Mutations in a nanobody directed at a Methanobrevibacter protein

The target is a carboxypeptidase regulatory-like domain-containing protein from Methanobrevibacter.

Target sequence: MVKGSIIPSTPTVTRNISVSVTDGTTGIGSVDVVLEDADENQYTGKTGSAGGCTISNVPEGSYSVMASKTGYTVFTGNITVSEENTTLTITLTAE

Starting nanobody, numbered sequentially along the chain: EVQLVESGGGLVQAGGSLRLSCAASGFSSRRSYNTWYRQAPGKEREWVAAIYPTGDTDYADSVKGRFTISRDNSKNTVYLQMNSLKPEDTAVYYCNVEPFRRGGGYDNYWGQGTQVTVSS

The predicted pose of the binder on its target:
Amino acid sequence: MVKGSIIPSTPTVTRNISVSVTDGTTGIGSVDVVLEDADENQYTGKTGSAGGCTISNVPEGSYSVMASKTGYTVFTGNITVSEENTTLTITLTAE
Amino acid sequence: EVQLVESGGGLVQAGGSLRLSCAASGFSSRRSYNTWYRQAPGKEREWVAAIYPTGDTDYADSVKGRFTISRDNSKNTVYLQMNSLKPEDTAVYYCNVEPFRRGGGYDNYWGQGTQVTVSS
């Protein structure tokens, strides 16, 4: 009898990602923020007027990041989502 | 090699319509940040419309309600539908594409432009 091993699978662990986008000083609203995993699944958010948003139910793992808004140079980067890493801070530069 | 080719410009009477195309080759524009700009003789280049990786759109006040940006991923092409054209819309129209890239970095690609002339 295998009692200690009877849990056949663990549900995918997800995290809510707190996003903050600024110009270095002031939050930037209406920024389109996308996280994309290796399977091309996307998790998205759009910042409010204070420059923040929450991207909900993001599975733990590695993601490419793109943040865009007219008038600003596009940000690209990466995030590894984990229990210890659920915050995404982005600075955009005016064009 | 990456290329962008704008097409669909031409001469049209005021009140008419044109559909501009921006066809990409050498990369996928499926998840890209795409913008249209225009520049009239003697004027600064101005932003016209954007479509974001999510599919959300945004427009300059001067074209809201008349122009529609869209993307057809099967054809790797971004469009600008221009309705109710005015002589003030006369310009060379340029498409700009920043493709979504895994692993960071970005590219910023421009087309050669297509002339739109709106006669009164």

All structures and outcomes come from computational prediction, and none has been confirmed by experiment.

The first mutant, F100Y, alters a CDR3 phenylalanine that rests against target V34, E36, S64, V65 and M66. It ranks far worse than the starting design, which remains the reference. The complex can no longer be modelled with confidence, perhaps because the added hydroxyl needs room and a polar partner that this partly hydrophobic patch does not supply.

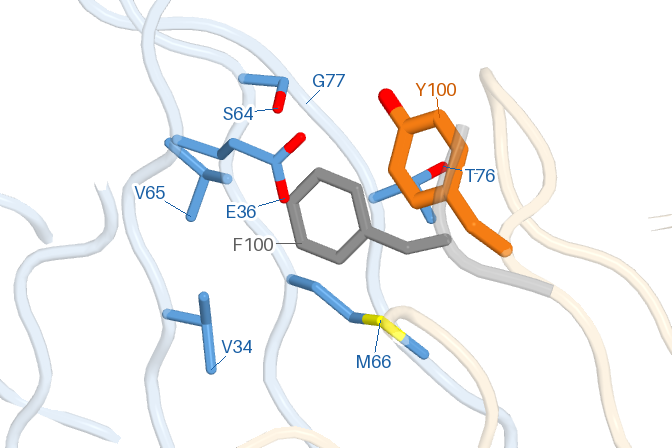
F100Y near target V34, E36, S64 and M66, with the old side chain in gray, the new one in orange and target residues in blue. Only one of the repeated predictions is pictured each time, with dashes for its possible hydrogen bonds; the description keeps to bonds found in a majority of the models.

T54S removes a methyl group from a CDR2 threonine that hydrogen-bonds to target D32 and touches D32 and T44. The mutant ranks better and becomes the reference. Serine keeps the hydrogen bond and the T44 contact and adds a backbone hydrogen bond with D32, suggesting that the smaller residue lets the loop settle more favorably.

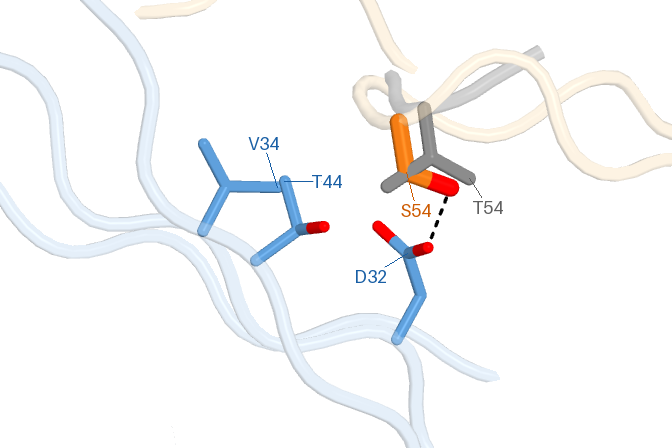
T54S beside target D32, V34 and T44.

In CDR1, Y33 lies against target S68 and V74 and hydrogen-bonds to the T70 backbone. Y33R is predicted to weaken binding sharply and yields no reliable placement. A flexible, charged arginine is probably a poor substitute for a flat ring on this uncharged surface.

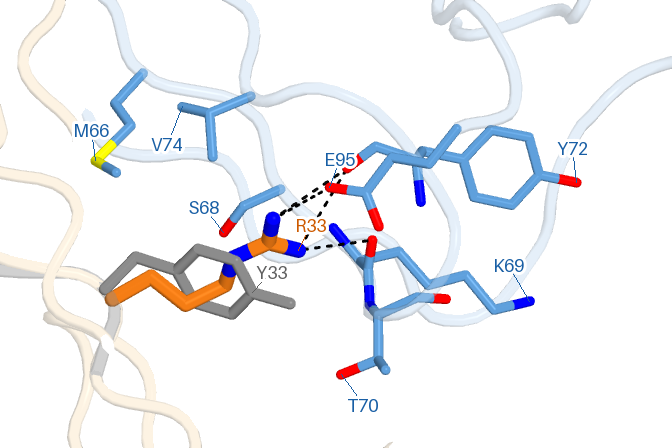
Y33R with target S68, K69, T70 and V74.

R31D reverses the charge of a CDR1 arginine that forms salt bridges with target E36 and E40 and also touches Q42. This mutant underperforms by a wide margin in silico, and its binding mode is uncertain. Aspartate cannot make those salt bridges and would likely be repelled by the glutamates.

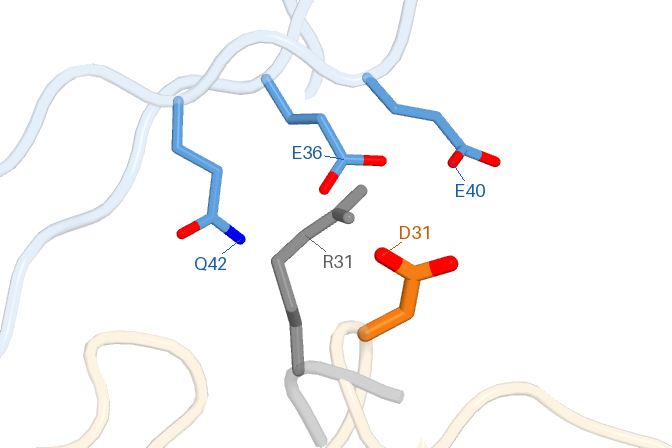
R31D laid onto the reference pose, near target E36, E40 and Q42.

Y52F takes the hydroxyl from a CDR2 tyrosine that contacts target D32, S68 and K69 and hydrogen-bonds to the T70 backbone. The mutant ranks worse. Phenylalanine still meets D32 and S68 but loses the hydrogen bond and the K69 contact, so the hydroxyl appears to help anchor the ring against this target loop.

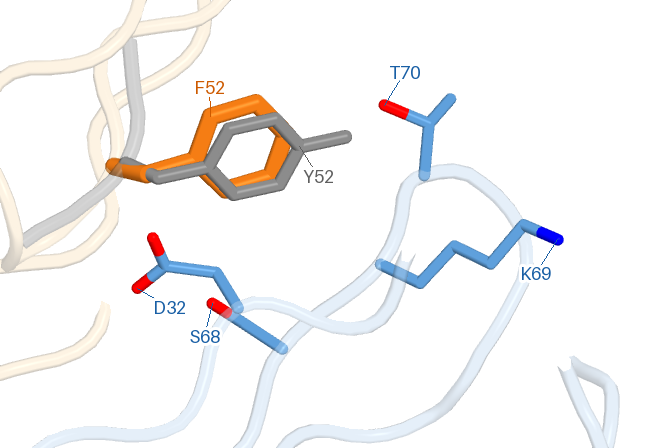
Y52F among target D32, S68, K69 and T70.

R31Y puts a neutral aromatic residue in place of the arginine paired with target E36 and E40. Predicted binding is much weaker, with no dependable model of the complex. Together with R31D, this suggests that the acidic patch needs a positive partner, and that bulk and hydrogen-bonding capacity are not enough.

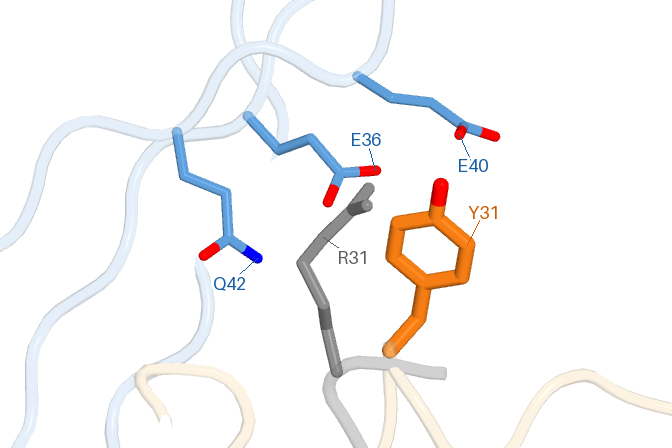
R31Y superimposed on the reference pose, with target E36, E40 and Q42.

S54F replaces the CDR2 serine that hydrogen-bonds to target D32 and touches T44. It ranks far below the reference and cannot be docked convincingly. Phenylalanine has no hydroxyl to offer D32, and its ring probably crowds the neighboring target strands.

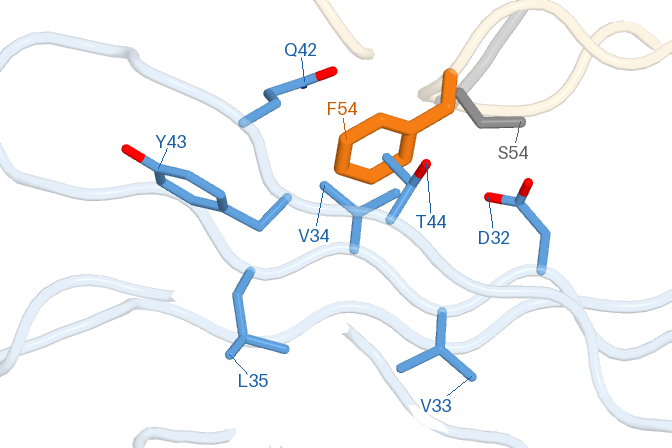
S54F laid onto the reference pose, near target D32, V34, Q42 and T44.

S54G removes the same side chain altogether from its place beside target D32 and T44. The mutant underperforms heavily in silico, again without a trustworthy pose. Small size alone is thus insufficient: the hydroxyl likely matters, and glycine may also loosen the loop.

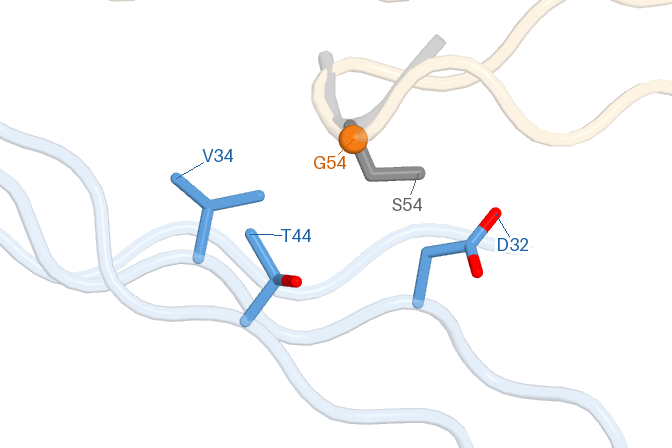
S54G next to target D32, V34 and T44.

R102Y changes a CDR3 arginine that touches target A38 and hydrogen-bonds to the D37 backbone. The mutation is predicted to weaken binding. Tyrosine lies against D37, A38 and S64 but lacks the hydrogen bond, and the loss of positive charge beside an acidic stretch of the target may add to the cost.

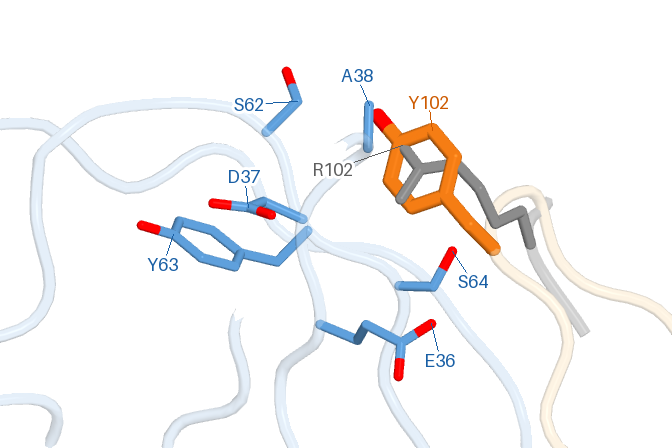
R102Y near target D37, A38 and S64.

Y33P introduces proline where the CDR1 tyrosine contacts target S68 and V74 and bonds to the T70 backbone. It ranks much worse, and the prediction settles on no clear arrangement. Proline lacks the reach and the hydroxyl of tyrosine and may also distort the nanobody backbone.

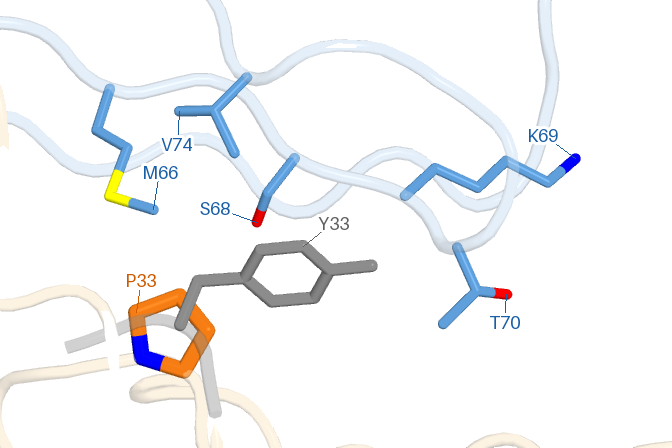
Y33P with target S68, T70 and V74.

Y33Q tests a neutral amide at that same position facing target S68, T70 and V74. The mutant underperforms the reference in silico. Glutamine touches S68 and T70 and hydrogen-bonds to the K69 backbone, but does not reach V74. Elsewhere, nanobody F100 trades target V34 and E36 for T76, and nanobody R31 loses target Q42. A polar contact alone seems unable to replace the ring.

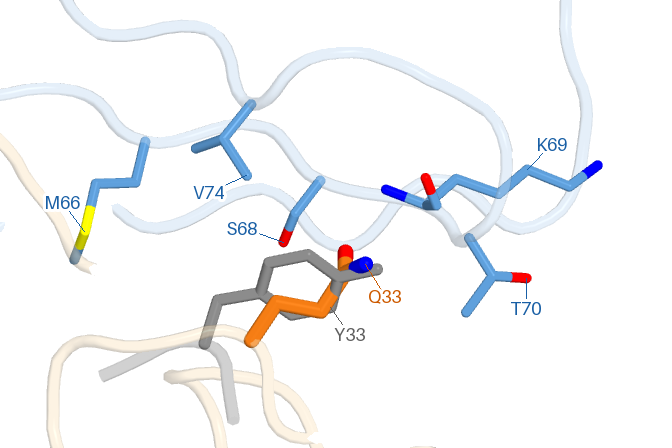
Y33Q beside target S68, K69, T70 and V74.

S54N places an amide at the CDR2 position that hydrogen-bonds to target D32 and contacts T44. Binding is predicted to weaken greatly, and no credible pose emerges. Although asparagine can donate hydrogen bonds, its size and geometry probably do not fit a site that accommodates serine and threonine.

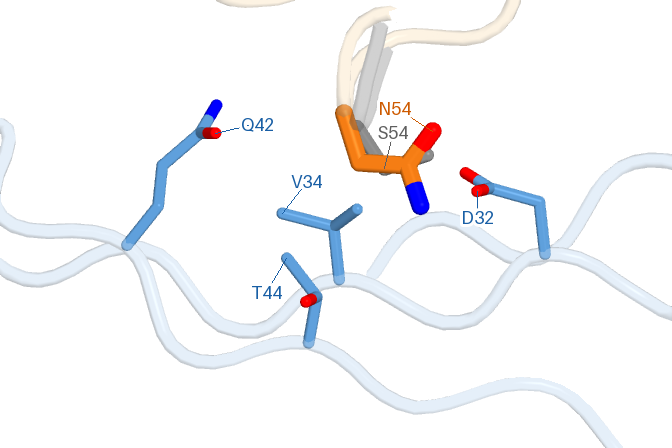
S54N superimposed on the reference pose, near target D32, V34 and T44.

E98H alters a CDR3 glutamate that touches target V74 and sits near the like charge of target E95. The mutant outperforms the reference in silico and replaces it, so T54S/E98H is carried forward. Histidine keeps the V74 contact, and the gain plausibly comes from relieving the repulsion between the acidic residues.

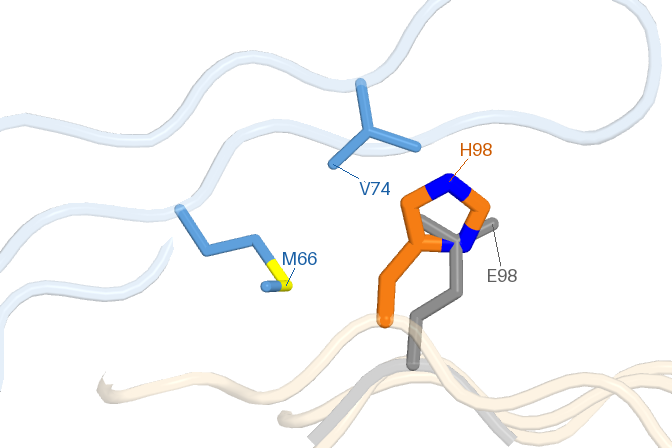
E98H with target M66 and V74.

P99V changes the adjacent CDR3 proline, which only grazes target M66. The mutation is predicted to strengthen binding, and T54S/E98H/P99V becomes the reference. Valine itself makes no persistent contact with the target, but its surroundings shift. Nanobody R30 gains close contact with target E40, and R31 with target E36 and M66, while nanobody R31, P53 and F100 lose target Q42, M66 and V34, respectively. The benefit is probably indirect, through a change in loop shape, although the contacts do not establish this.

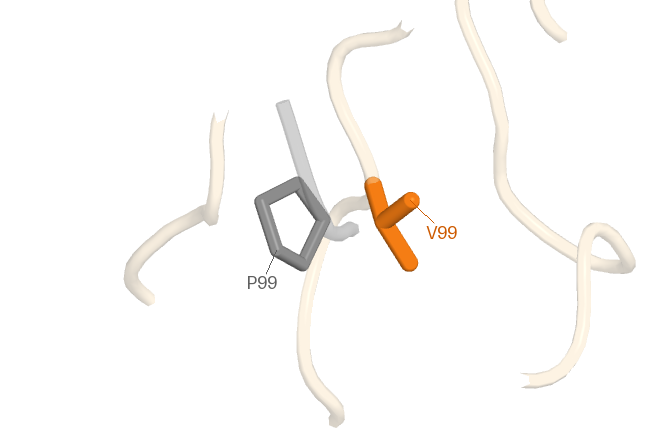
P99V, with no target residue close enough to be drawn.

Y33E substitutes an acid for the CDR1 tyrosine, which now contacts target S68, T70 and V74 and still bonds to the T70 backbone. This mutant ranks worse. Glutamate touches S68 and hydrogen-bonds to T70, including its backbone, but gives up V74. Nanobody T35 gains a hydrogen bond to target T70, and nanobody R30 a salt bridge to target E36. However, nanobody R31 loses its salt bridge to target E40, and R102 its bond to the target A38 backbone. As with glutamine, new polar contacts apparently do not make up for the ring.

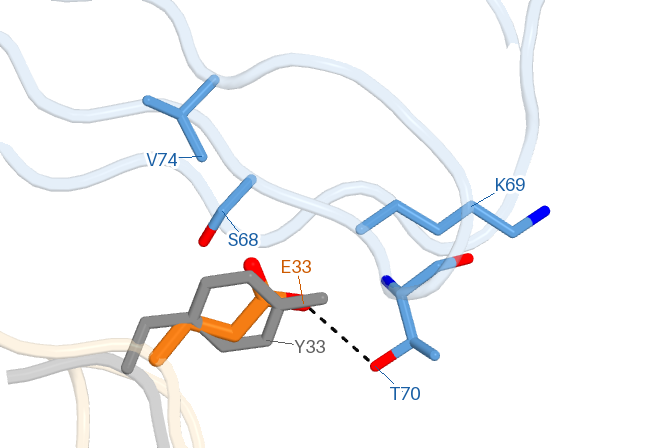
Y33E among target S68, K69, T70 and V74.

S54K puts a lysine in place of the serine bonded to target D32 and touching T44. It underperforms severely in silico and leaves the binding mode unresolved. Despite a charge complementary to D32, lysine is probably too long to reproduce the short-range hydrogen bonding of serine.

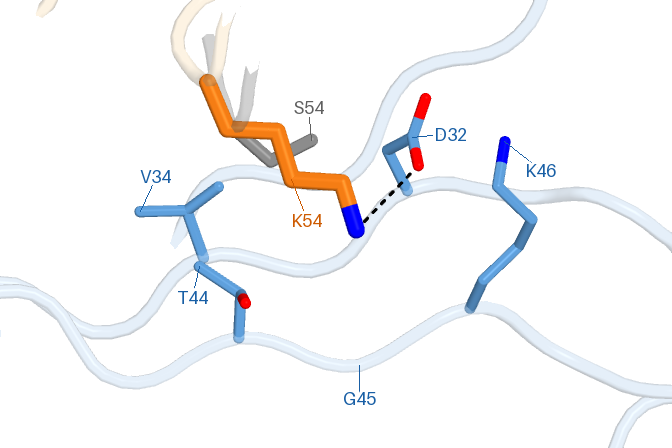
S54K near target D32, T44 and K46.

The best design overall is T54S/E98H/P99V, which ranks far better than the starting nanobody and has a confidently predicted interface.

Final sequence: EVQLVESGGGLVQAGGSLRLSCAASGFSSRRSYNTWYRQAPGKEREWVAAIYPSGDTDYADSVKGRFTISRDNSKNTVYLQMNSLKPEDTAVYYCNVHVFRRGGGYDNYWGQGTQVTVSS

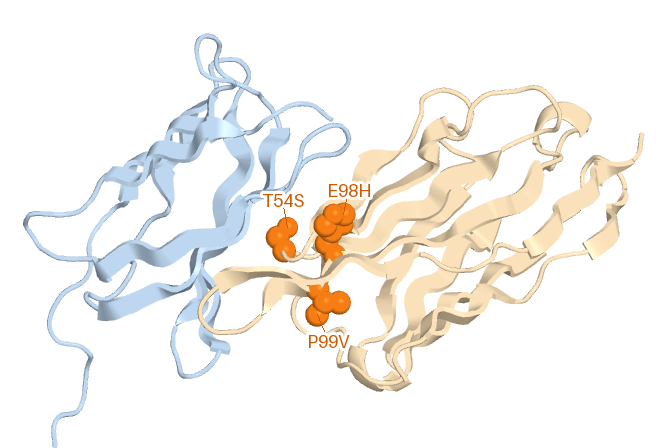
The final complex, with the target in pale blue, the nanobody in pale orange and the side chains that differ from the start as orange spheres.

The predictions favor a binder that meets the acidic target residues E36 and E40 with positive charge. Nanobody R31 pairs with both and tolerates neither aspartate nor tyrosine, while R30 and R102 also pair with E40 in the final model. Around target S68 to T70, tyrosines are favored at nanobody positions 33 and 52, each combining ring contact with a hydrogen bond to the T70 backbone. Position 100, which ends up against target M66, V74 and T76, favors phenylalanine over tyrosine.

Target D32 is best matched by a small hydroxyl residue at nanobody position 54, with serine ahead of threonine. In CDR3, histidine is favored over glutamate at position 98, and valine over proline at 99. The predictions argue against acidic residues facing the target's glutamates, glycine or larger side chains at 54, a hydroxyl on the ring at 100, and loss of the ring at 33, the hydroxyl at 52 or the arginine at 102.